# Nanobody variants against thiamine-phosphate synthase

The nanobody covers a surface of thiamine-phosphate synthase made mostly of loops: the extended N-terminal segment, a helix end that runs into a proline-containing loop, and a neighbouring loop that follows another helix.

Target sequence: MKKFNLHLYLVTDEASKCRLSLLETVRKAADGGVTIVQYRSTNPDAGTCYREALPIRDFLASRGIPFIVNNRIDLALALEADGVHIGQRDLPVPSVRAMIGPDKILGLSVSNKEQLRAVDASLVDYLGMGPVFPTISKLNAPPVLGVEGFAALASQSPLPVVAIGGLDAERARQVRATGTASGIAVVSAICGAENPETAARALA

Starting nanobody sequence: QLQLVESGGGLVQAGGSMRLSCAASRNLINYHSGWHRQAPGKQRELVAKIHGSVIYYADSVKGRFTISRDNTKNTVYLQMNSLKVEDTAVYYCAANEVGYAWLYWGQGTQVTVSS

Predicted starting complex, target first:
């Protein structure tokens, strides 16, 4: 059985959108209180992604912080990630669970009641729910839930929930105040910050 | 580690009432806690969940079931009234610590509602 902390979840942005190198961004964010990190890239070149992510994986392992890979199961296996996060357009949950085994972390994005009802809680470890607010960090995002819509959906979840989408320090406080989330996830609020450590601390 | 032990299940006639208890090995104040159920051949479904003042009930049990928590006894209760044959299932207590994605499960207690 897997134990991991969802309190402050960093999802990496493209390196070109970070003020520092991606690795240095992750290092400073960890110093600021990030508890789990997802490597997310739109670059189709797996070799480039592998070389970019490997030092991040090594650093996170040295801190005991779980390292998650978005979408790409083959990349997650090659990097020996602690888990994967998938969306509704990725491979089916049972297939992904079979590929990564019973002990790796599996996260799933859901954005509405229909998707939530389809979740097999025996195969998935946590849900990402959003977008809570408007965001430019993910193209083709589902409709915005808002804080009240997020809370209503999250309260129905059979699994721990991480809120994502358009969060900053104030919005994160609003989400946490609902009492329905196990954590909050950010991309640009940390990756685009001049000081990722200070940004993470404000979000913790 | 958190341990959860369910009790209170058994056989009851339709229209009857039953109270399930889930004893925890430690205080549940910082946990989301609740009850799930699994009928034969079906997926496990969330029945009710509580954290602080935030409570959720599945539509199928709303108005008939009441979840509550006694933090001094480390116990979560499910009061089930107006029971129906379709409420027949194994009922599982579950909890996860706020901030963590680890669910703890009890071993389950059988509830059988006879017509």
């Amino acid at each position: 059985m897997k134990k991991f902390n969802l309190h402050l979840y960093l999802v990496t942005d493209e390196a070109s959108k970070c003020r520092l190198s991606l690795l240095e961004t992750v290092r400073k964010a960890a110093d600021g209180g990030v508890t789990i990190v997802q490597y997310r890239s739109t670059n189709p070149d797996a070799g480039t992604c592998y070389r970019e992510a490997l030092p991040i994986r090594d650093f996170l392992a040295s801190r005991g912080i779980p390292f998650i890979v978005n979408n790409r199961i083959d990349l997650a296996l090659a990097l020996e990630a602690d888990g994967v996060h998938i969306g509704q357009r990725d491979l089916p949950v049972p297939s992904v669970r079979a590929m990564i085994g019973p002990d790796k972390i599996l996260g799933l994005s859901v954005s509405n009641k229909e998707q939530l009802r389809a979740v097999d809680a025996s195969l998935v470890d946590y849900l990402g729910m959003g977008p809570v607010f408007p965001t430019i960090s993910k193209l083709n995002a589902p409709p915005v839930l808002g804080v009240e819509g997020f809370a209503a959906l999250a309260s129905q979840s059979p699994l721990p929930v991480v809120a994502i989408g358009g969060l900053d320090a104030e919005r994160a406080r609003q989400v946490r105040a609902t009492g329905t989330a196990s954590g909050i996830a950010v991309v640009s609020a940390i990756c685009g910050a001049e000081n990722p450590e200070t940004a993470a601390r404000a979000l913790a | 580690q958190l341990q959860l032990v369910e009790s209170g299940g058994g056989l009851v006639q339709a229209g009857g009432s039953m109270r399930l208890s889930c004893a925890a090995s430690r205080n549940l104040i910082n946990y989301h806690s609740g009850w799930h159920r699994q009928a034969p051949g079906k997926q496990r479904e969330l029945v009710a969940k509580i954290h602080g003042s935030v409570i959720y009930y599945a539509d199928s049990v709303k108005g008939r079931f009441t979840i509550s928590r006694d933090n001094t006894k480390n116990t979560v209760y499910l009061q089930m009234n107006s029971l129906k044959v379709e409420d027949t299932a194994v009922y599982y207590c579950a909890a996860n610590e706020v901030g963590y994605a680890w669910l703890y499960w009890g071993q389950g207690t059988q509830v059988t509602v006879s017509s």

All structures and outcomes here are computed, and none has been checked by experiment. Residues are numbered sequentially along each chain, without an antibody numbering scheme. Each trial is built on, and compared with, the best design so far, called the incumbent.

## Trial 1: asparagine in place of Tyr100, tryptophan in place of Ala101

With these two CDR3 swaps, the binder is predicted to hold the target far less tightly, and the starting design stays. In that design, Tyr100 lies against target Lys3, Phe4 and Asn5. Binder Ala101 forms a backbone hydrogen bond with target Phe4 and nestles among Phe4, Leu6 and Pro160. The variant has no reliable modelled placement. Lost aromatic packing and crowding by tryptophan are both plausible causes.

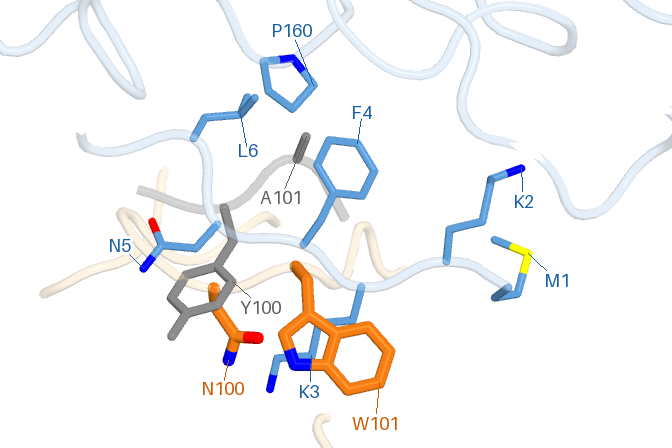
Asparagine in place of Tyr100 and tryptophan in place of Ala101, overlaid on the earlier pose, with old side chains gray, new ones orange, and target Met1 to Leu6 and Pro160 blue. In every panel, a dashed line is a polar contact in that particular model; the text follows the consensus of the predictions, so the two can differ.

## Trial 2: glycine in place of Trp102

Against the target, the Gly102 variant performs far better in the prediction and becomes the incumbent. The CDR3 tryptophan rests on target Met1, Lys2 and Lys3, whereas glycine only grazes Met1, Lys2 and Pro160. Binder Ala101 also loses its packing against Pro160. Reduced contact does not explain the gain, but removing a bulky ring may let the loop settle with less strain.

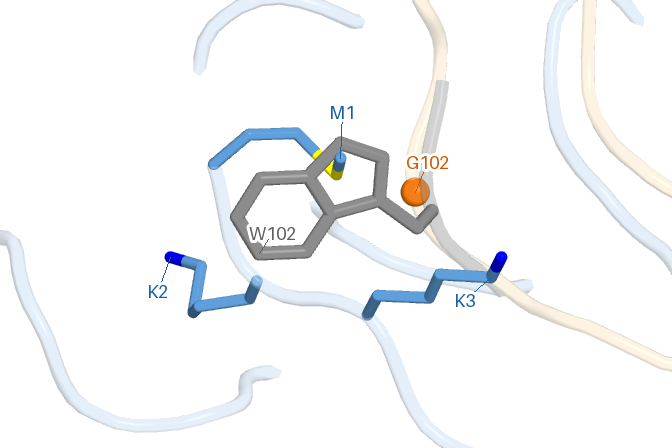
Glycine in place of Trp102, beside target Met1, Lys2 and Lys3.

## Trial 3: valine in place of Ala101

The binder takes valine at CDR3 position 101, and a large impairment of predicted binding follows. Alanine, which is kept, fits against target Phe4 and Leu6 while pairing with the Phe4 backbone. No dependable complex emerges with valine, whose branched side chain may be too wide for backbones this close together.

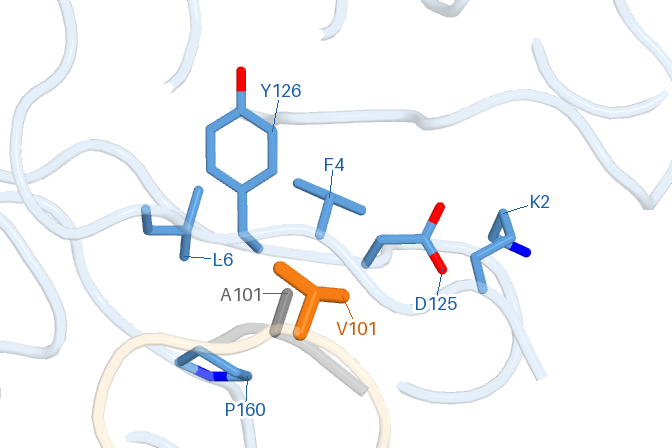
Valine in place of Ala101, with target residues including Phe4, Leu6 and Pro160.

## Trial 4: tyrosine in place of Lys49, phenylalanine in place of Tyr100

In models of the complex, this double variant binds far less favorably than the incumbent and is set aside. Lys49 in CDR2 hydrogen-bonds to the backbone of target Ala154, Ser155 and Ser157, at a helix end where exposed carbonyls would suit a positive amine. Tyrosine lacks that charge, while phenylalanine at binder position 100 keeps the ring but loses the hydroxyl. The variant's position is uncertain, and the two effects cannot be separated.

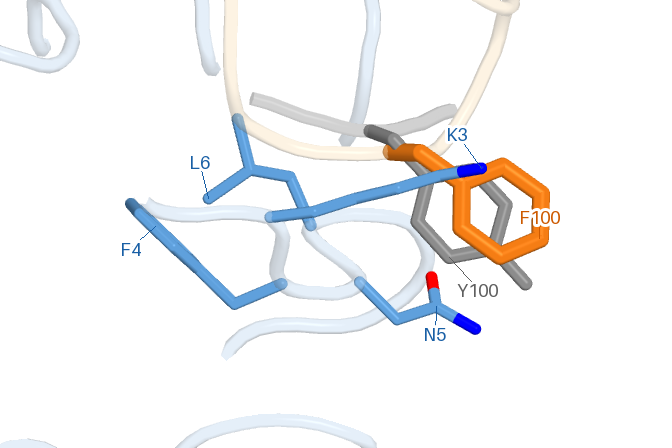
Phenylalanine in place of Tyr100, overlaid on the earlier pose beside target Lys3 to Leu6.

## Trial 5: arginine in place of Leu103

Relative to the incumbent, arginine at CDR3 position 103 weakens the predicted association, so leucine stays. Leucine sits against target Pro160. Arginine instead hydrogen-bonds to the backbone of target Pro158, and the binder's framework His36 loses its packing on that proline. The polar bond probably fails to repay the lost contact with the nonpolar rings.

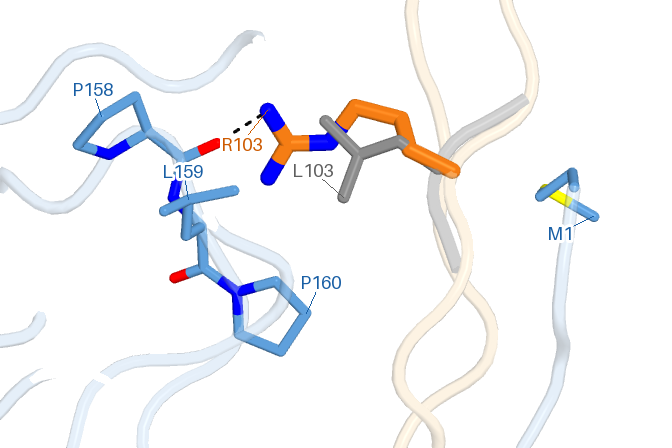
Arginine in place of Leu103, near target Met1, Pro158, Leu159 and Pro160.

## Trial 6: proline in place of Asn96, serine in place of Gly102

If the binder acquires both CDR3 swaps, the complex is expected to be far less stable, and neither is kept. Asn96 only brushes target Pro160 and Ser182, and Gly102 makes similarly faint contact. The variant cannot be placed with confidence. Proline restricts the backbone and serine allows fewer conformations than glycine, so either might distort the loop.

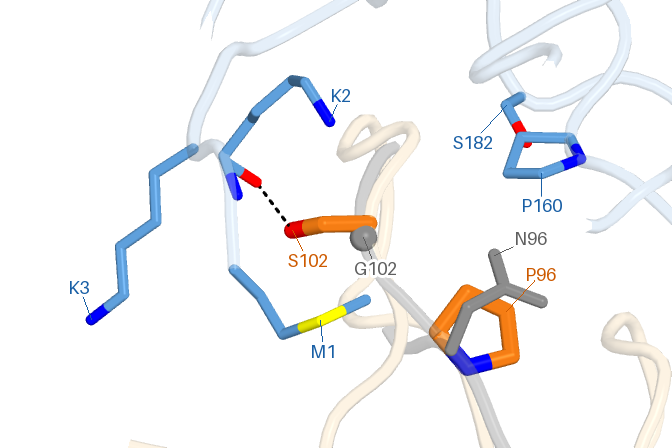
Proline in place of Asn96 and serine in place of Gly102, with target Met1 to Lys3, Pro160 and Ser182.

## Trial 7: tyrosine in place of Gly102

With tyrosine at position 102, the modelled binder appears to bind far less tightly, so glycine remains. The ring lies on target Met1, Lys2 and Lys3, as tryptophan does in the starting design. Target Pro160 regains contact with binder Ala101 but loses it with Leu103. Both aromatics fare much worse than glycine, suggesting that bulk here disturbs the seating of CDR3.

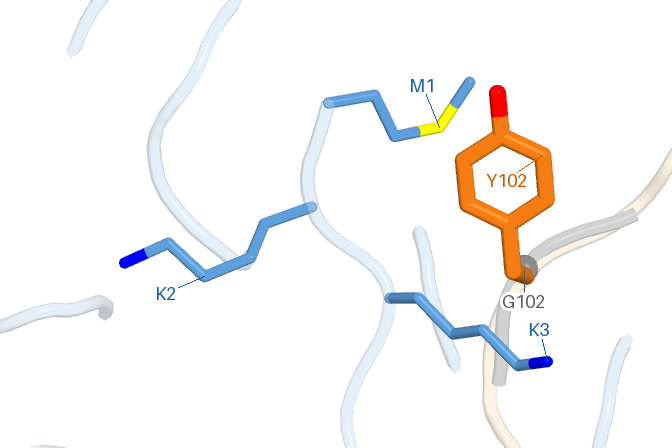
Tyrosine in place of Gly102, beside target Met1, Lys2 and Lys3.

## Trial 8: glutamate in place of Gly99

The Glu99 variant is predicted to perform about on par with the incumbent and is not adopted. Gly99 in CDR3 pairs its backbone with those of target Leu6 and His7. Glutamate keeps the Leu6 bond and trades the His7 backbone pairing for a different hydrogen bond and packing with that residue. Binder Tyr100 also gains a hydrogen bond to target Asn5. Gains and losses seem to cancel.

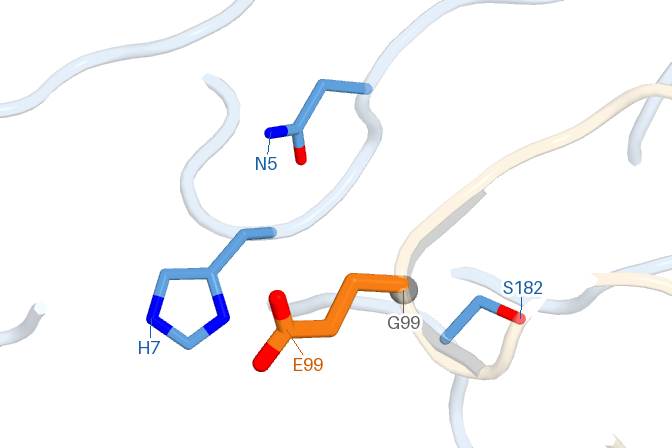
Glutamate in place of Gly99, with target Asn5, His7 and Ser182.

## Trial 9: histidine in place of Lys49

Histidine replaces the CDR2 lysine, and computed binding suffers a large impairment. Lysine, which is retained, lies against target Ser155 and bonds to the backbone around the helix end. The variant yields no trustworthy arrangement on the target. Being shorter and mostly neutral, histidine probably cannot serve the same carbonyls.

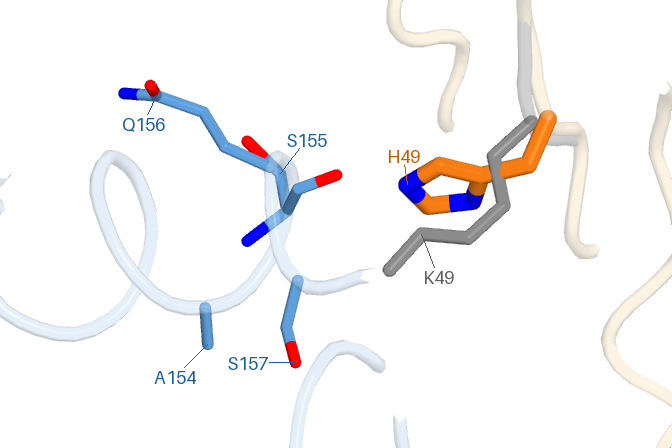
Histidine in place of Lys49, overlaid on the earlier pose beside target Ala154 to Ser157.

## Trial 10: tyrosine in place of Ala101

When the complex is modelled, the Tyr101 variant binds far less favorably than the incumbent and is dropped. Its contacts are too uncertain to describe. As with valine, the likely difficulty is that the space alanine occupies beside target Phe4 and Leu6 cannot take more bulk without breaking the backbone pairing.

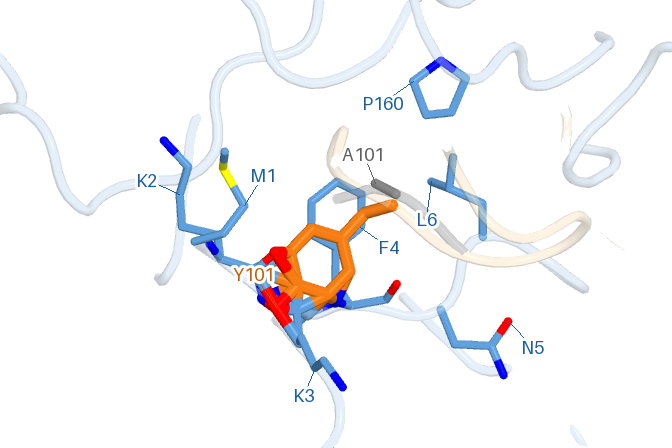
Tyrosine in place of Ala101, with target Met1 to Leu6 and Pro160.

## Trial 11: methionine in place of Leu103

Methionine at position 103 strengthens the predicted association relative to the incumbent, and the swap is carried forward. Both side chains rest on target Pro160, so the contacts alone do not account for the difference. Flexible, nonpolar methionine may follow the proline ring more closely.

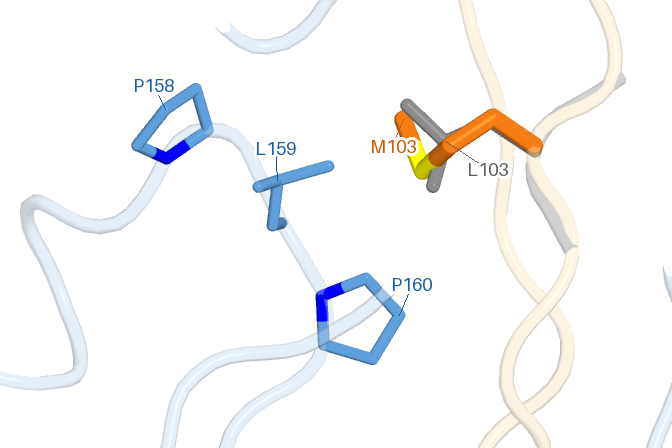
Methionine in place of Leu103, beside target Pro158, Leu159 and Pro160.

## Trial 12: tryptophan in place of Tyr100

Given tryptophan at position 100, the binder is expected to form a less stable complex, so tyrosine stays. Either ring covers target Lys3, Phe4 and Asn5, and the variant even adds a hydrogen bond from CDR1 His32 to the backbone of target Gly179. These contacts leave the loss unexplained, though the larger ring may fit less comfortably.

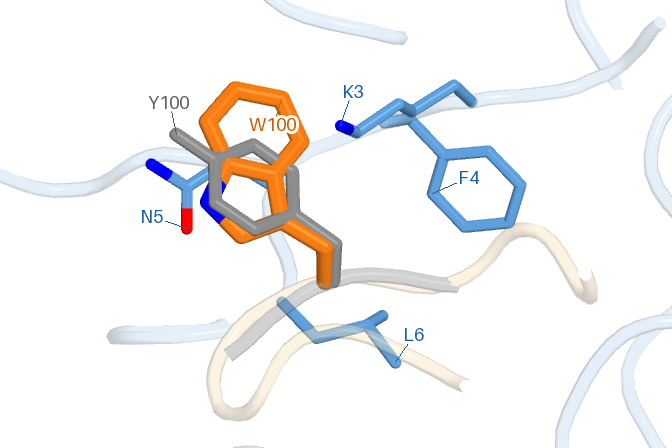
Tryptophan in place of Tyr100, along target Lys3 to Leu6.

## Trial 13: serine in place of Tyr100

With serine at position 100, the binder is predicted to bind far less tightly, and the incumbent stands. No convincing bound structure results. Serine offers a hydroxyl but cannot span target Lys3 to Asn5 as tyrosine does, which suggests that the ring's broad surface matters.

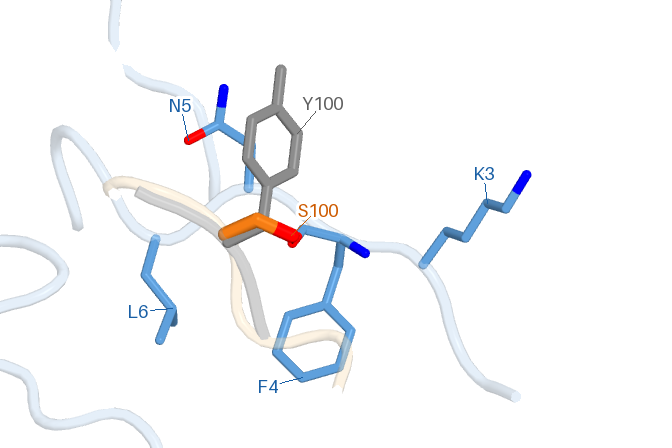
Serine in place of Tyr100, along target Lys3 to Leu6.

## Trial 14: serine in place of Asn96, isoleucine in place of Met103

This double variant performs better against the target in the calculation and becomes the incumbent. In the preceding incumbent, Asn96 packs against target Pro160, which serine only skims. Isoleucine keeps methionine's contact with Pro160 and extends it to target Leu159, while binder His32 gains a hydrogen bond to the Gly179 backbone. Broader nonpolar packing may help, but neither swap is tested alone.

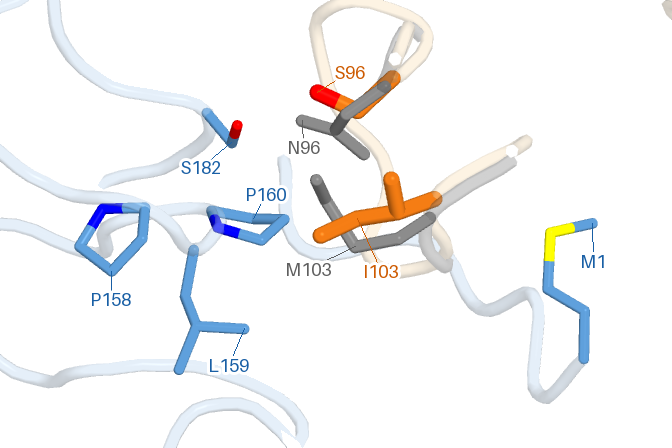
Serine in place of Asn96 and isoleucine in place of Met103, with target Met1, Pro158 to Pro160 and Ser182.

## Trial 15: isoleucine in place of Ser96, lysine in place of Gly99

The binder receives both swaps, and the predicted result is a large impairment, so neither is kept. Ile96 presses on target Leu159 and Pro160, where serine makes little contact. Binder His32, Leu46 and Ala101 gain packing on target Thr180, Gln156 and Pro160, respectively. Lys99, however, loses glycine's backbone bonds to target Leu6 and His7 and makes only glancing contact there. That loss may outweigh the added packing, though either swap could cause it.

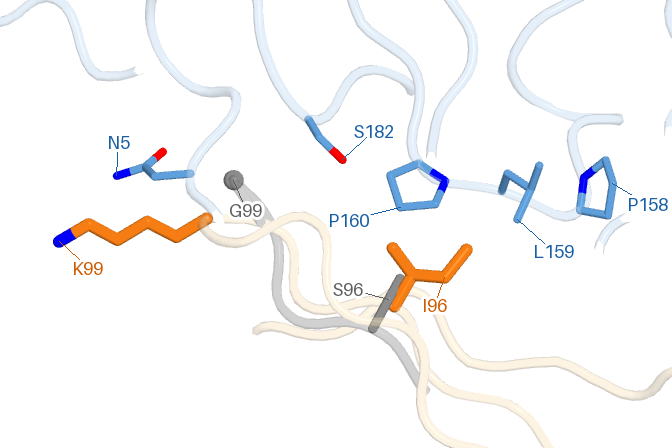
Isoleucine in place of Ser96 and lysine in place of Gly99, with target Asn5, Pro158 to Pro160 and Ser182.

## The final design and what the target wants

The best design is that of trial 14, which differs from the start by Ser96, Gly102 and Ile103. It is predicted to bind far better than the start, with a confidently modelled interface.

Final sequence: QLQLVESGGGLVQAGGSMRLSCAASRNLINYHSGWHRQAPGKQRELVAKIHGSVIYYADSVKGRFTISRDNTKNTVYLQMNSLKVEDTAVYYCAASEVGYAGIYWGQGTQVTVSS

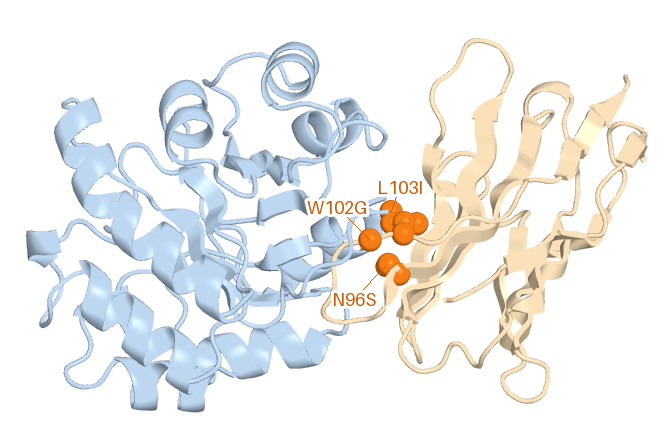
The whole final complex, with the target pale blue, the binder pale orange and the side chains that differ from the start as orange spheres.

The predictions favor a CDR3 whose backbone pairs with the target's N-terminal segment through binder positions 99 and 101. Along this stretch they prefer tyrosine at 100, a small alanine at 101 and glycine at 102, while position 99 accepts glycine or glutamate. On either side, binder Glu97 forms a salt bridge with target Lys3 and Tyr104 rests on Met1, though neither is varied.

At the helix end, the predictions favor binder Lys49, whose long, charged side chain reaches the target backbone. Over target Leu159 and Pro160 they favor a nonpolar residue at binder position 103, with isoleucine alongside Ser96 the best combination tried.

They disfavor larger residues at 101, aromatics at 102, serine or tryptophan at 100, histidine at 49 and arginine at 103. Added contacts alone are a poor guide on this surface, where the better-scoring designs keep the backbone pairing and leave CDR3 uncrowded.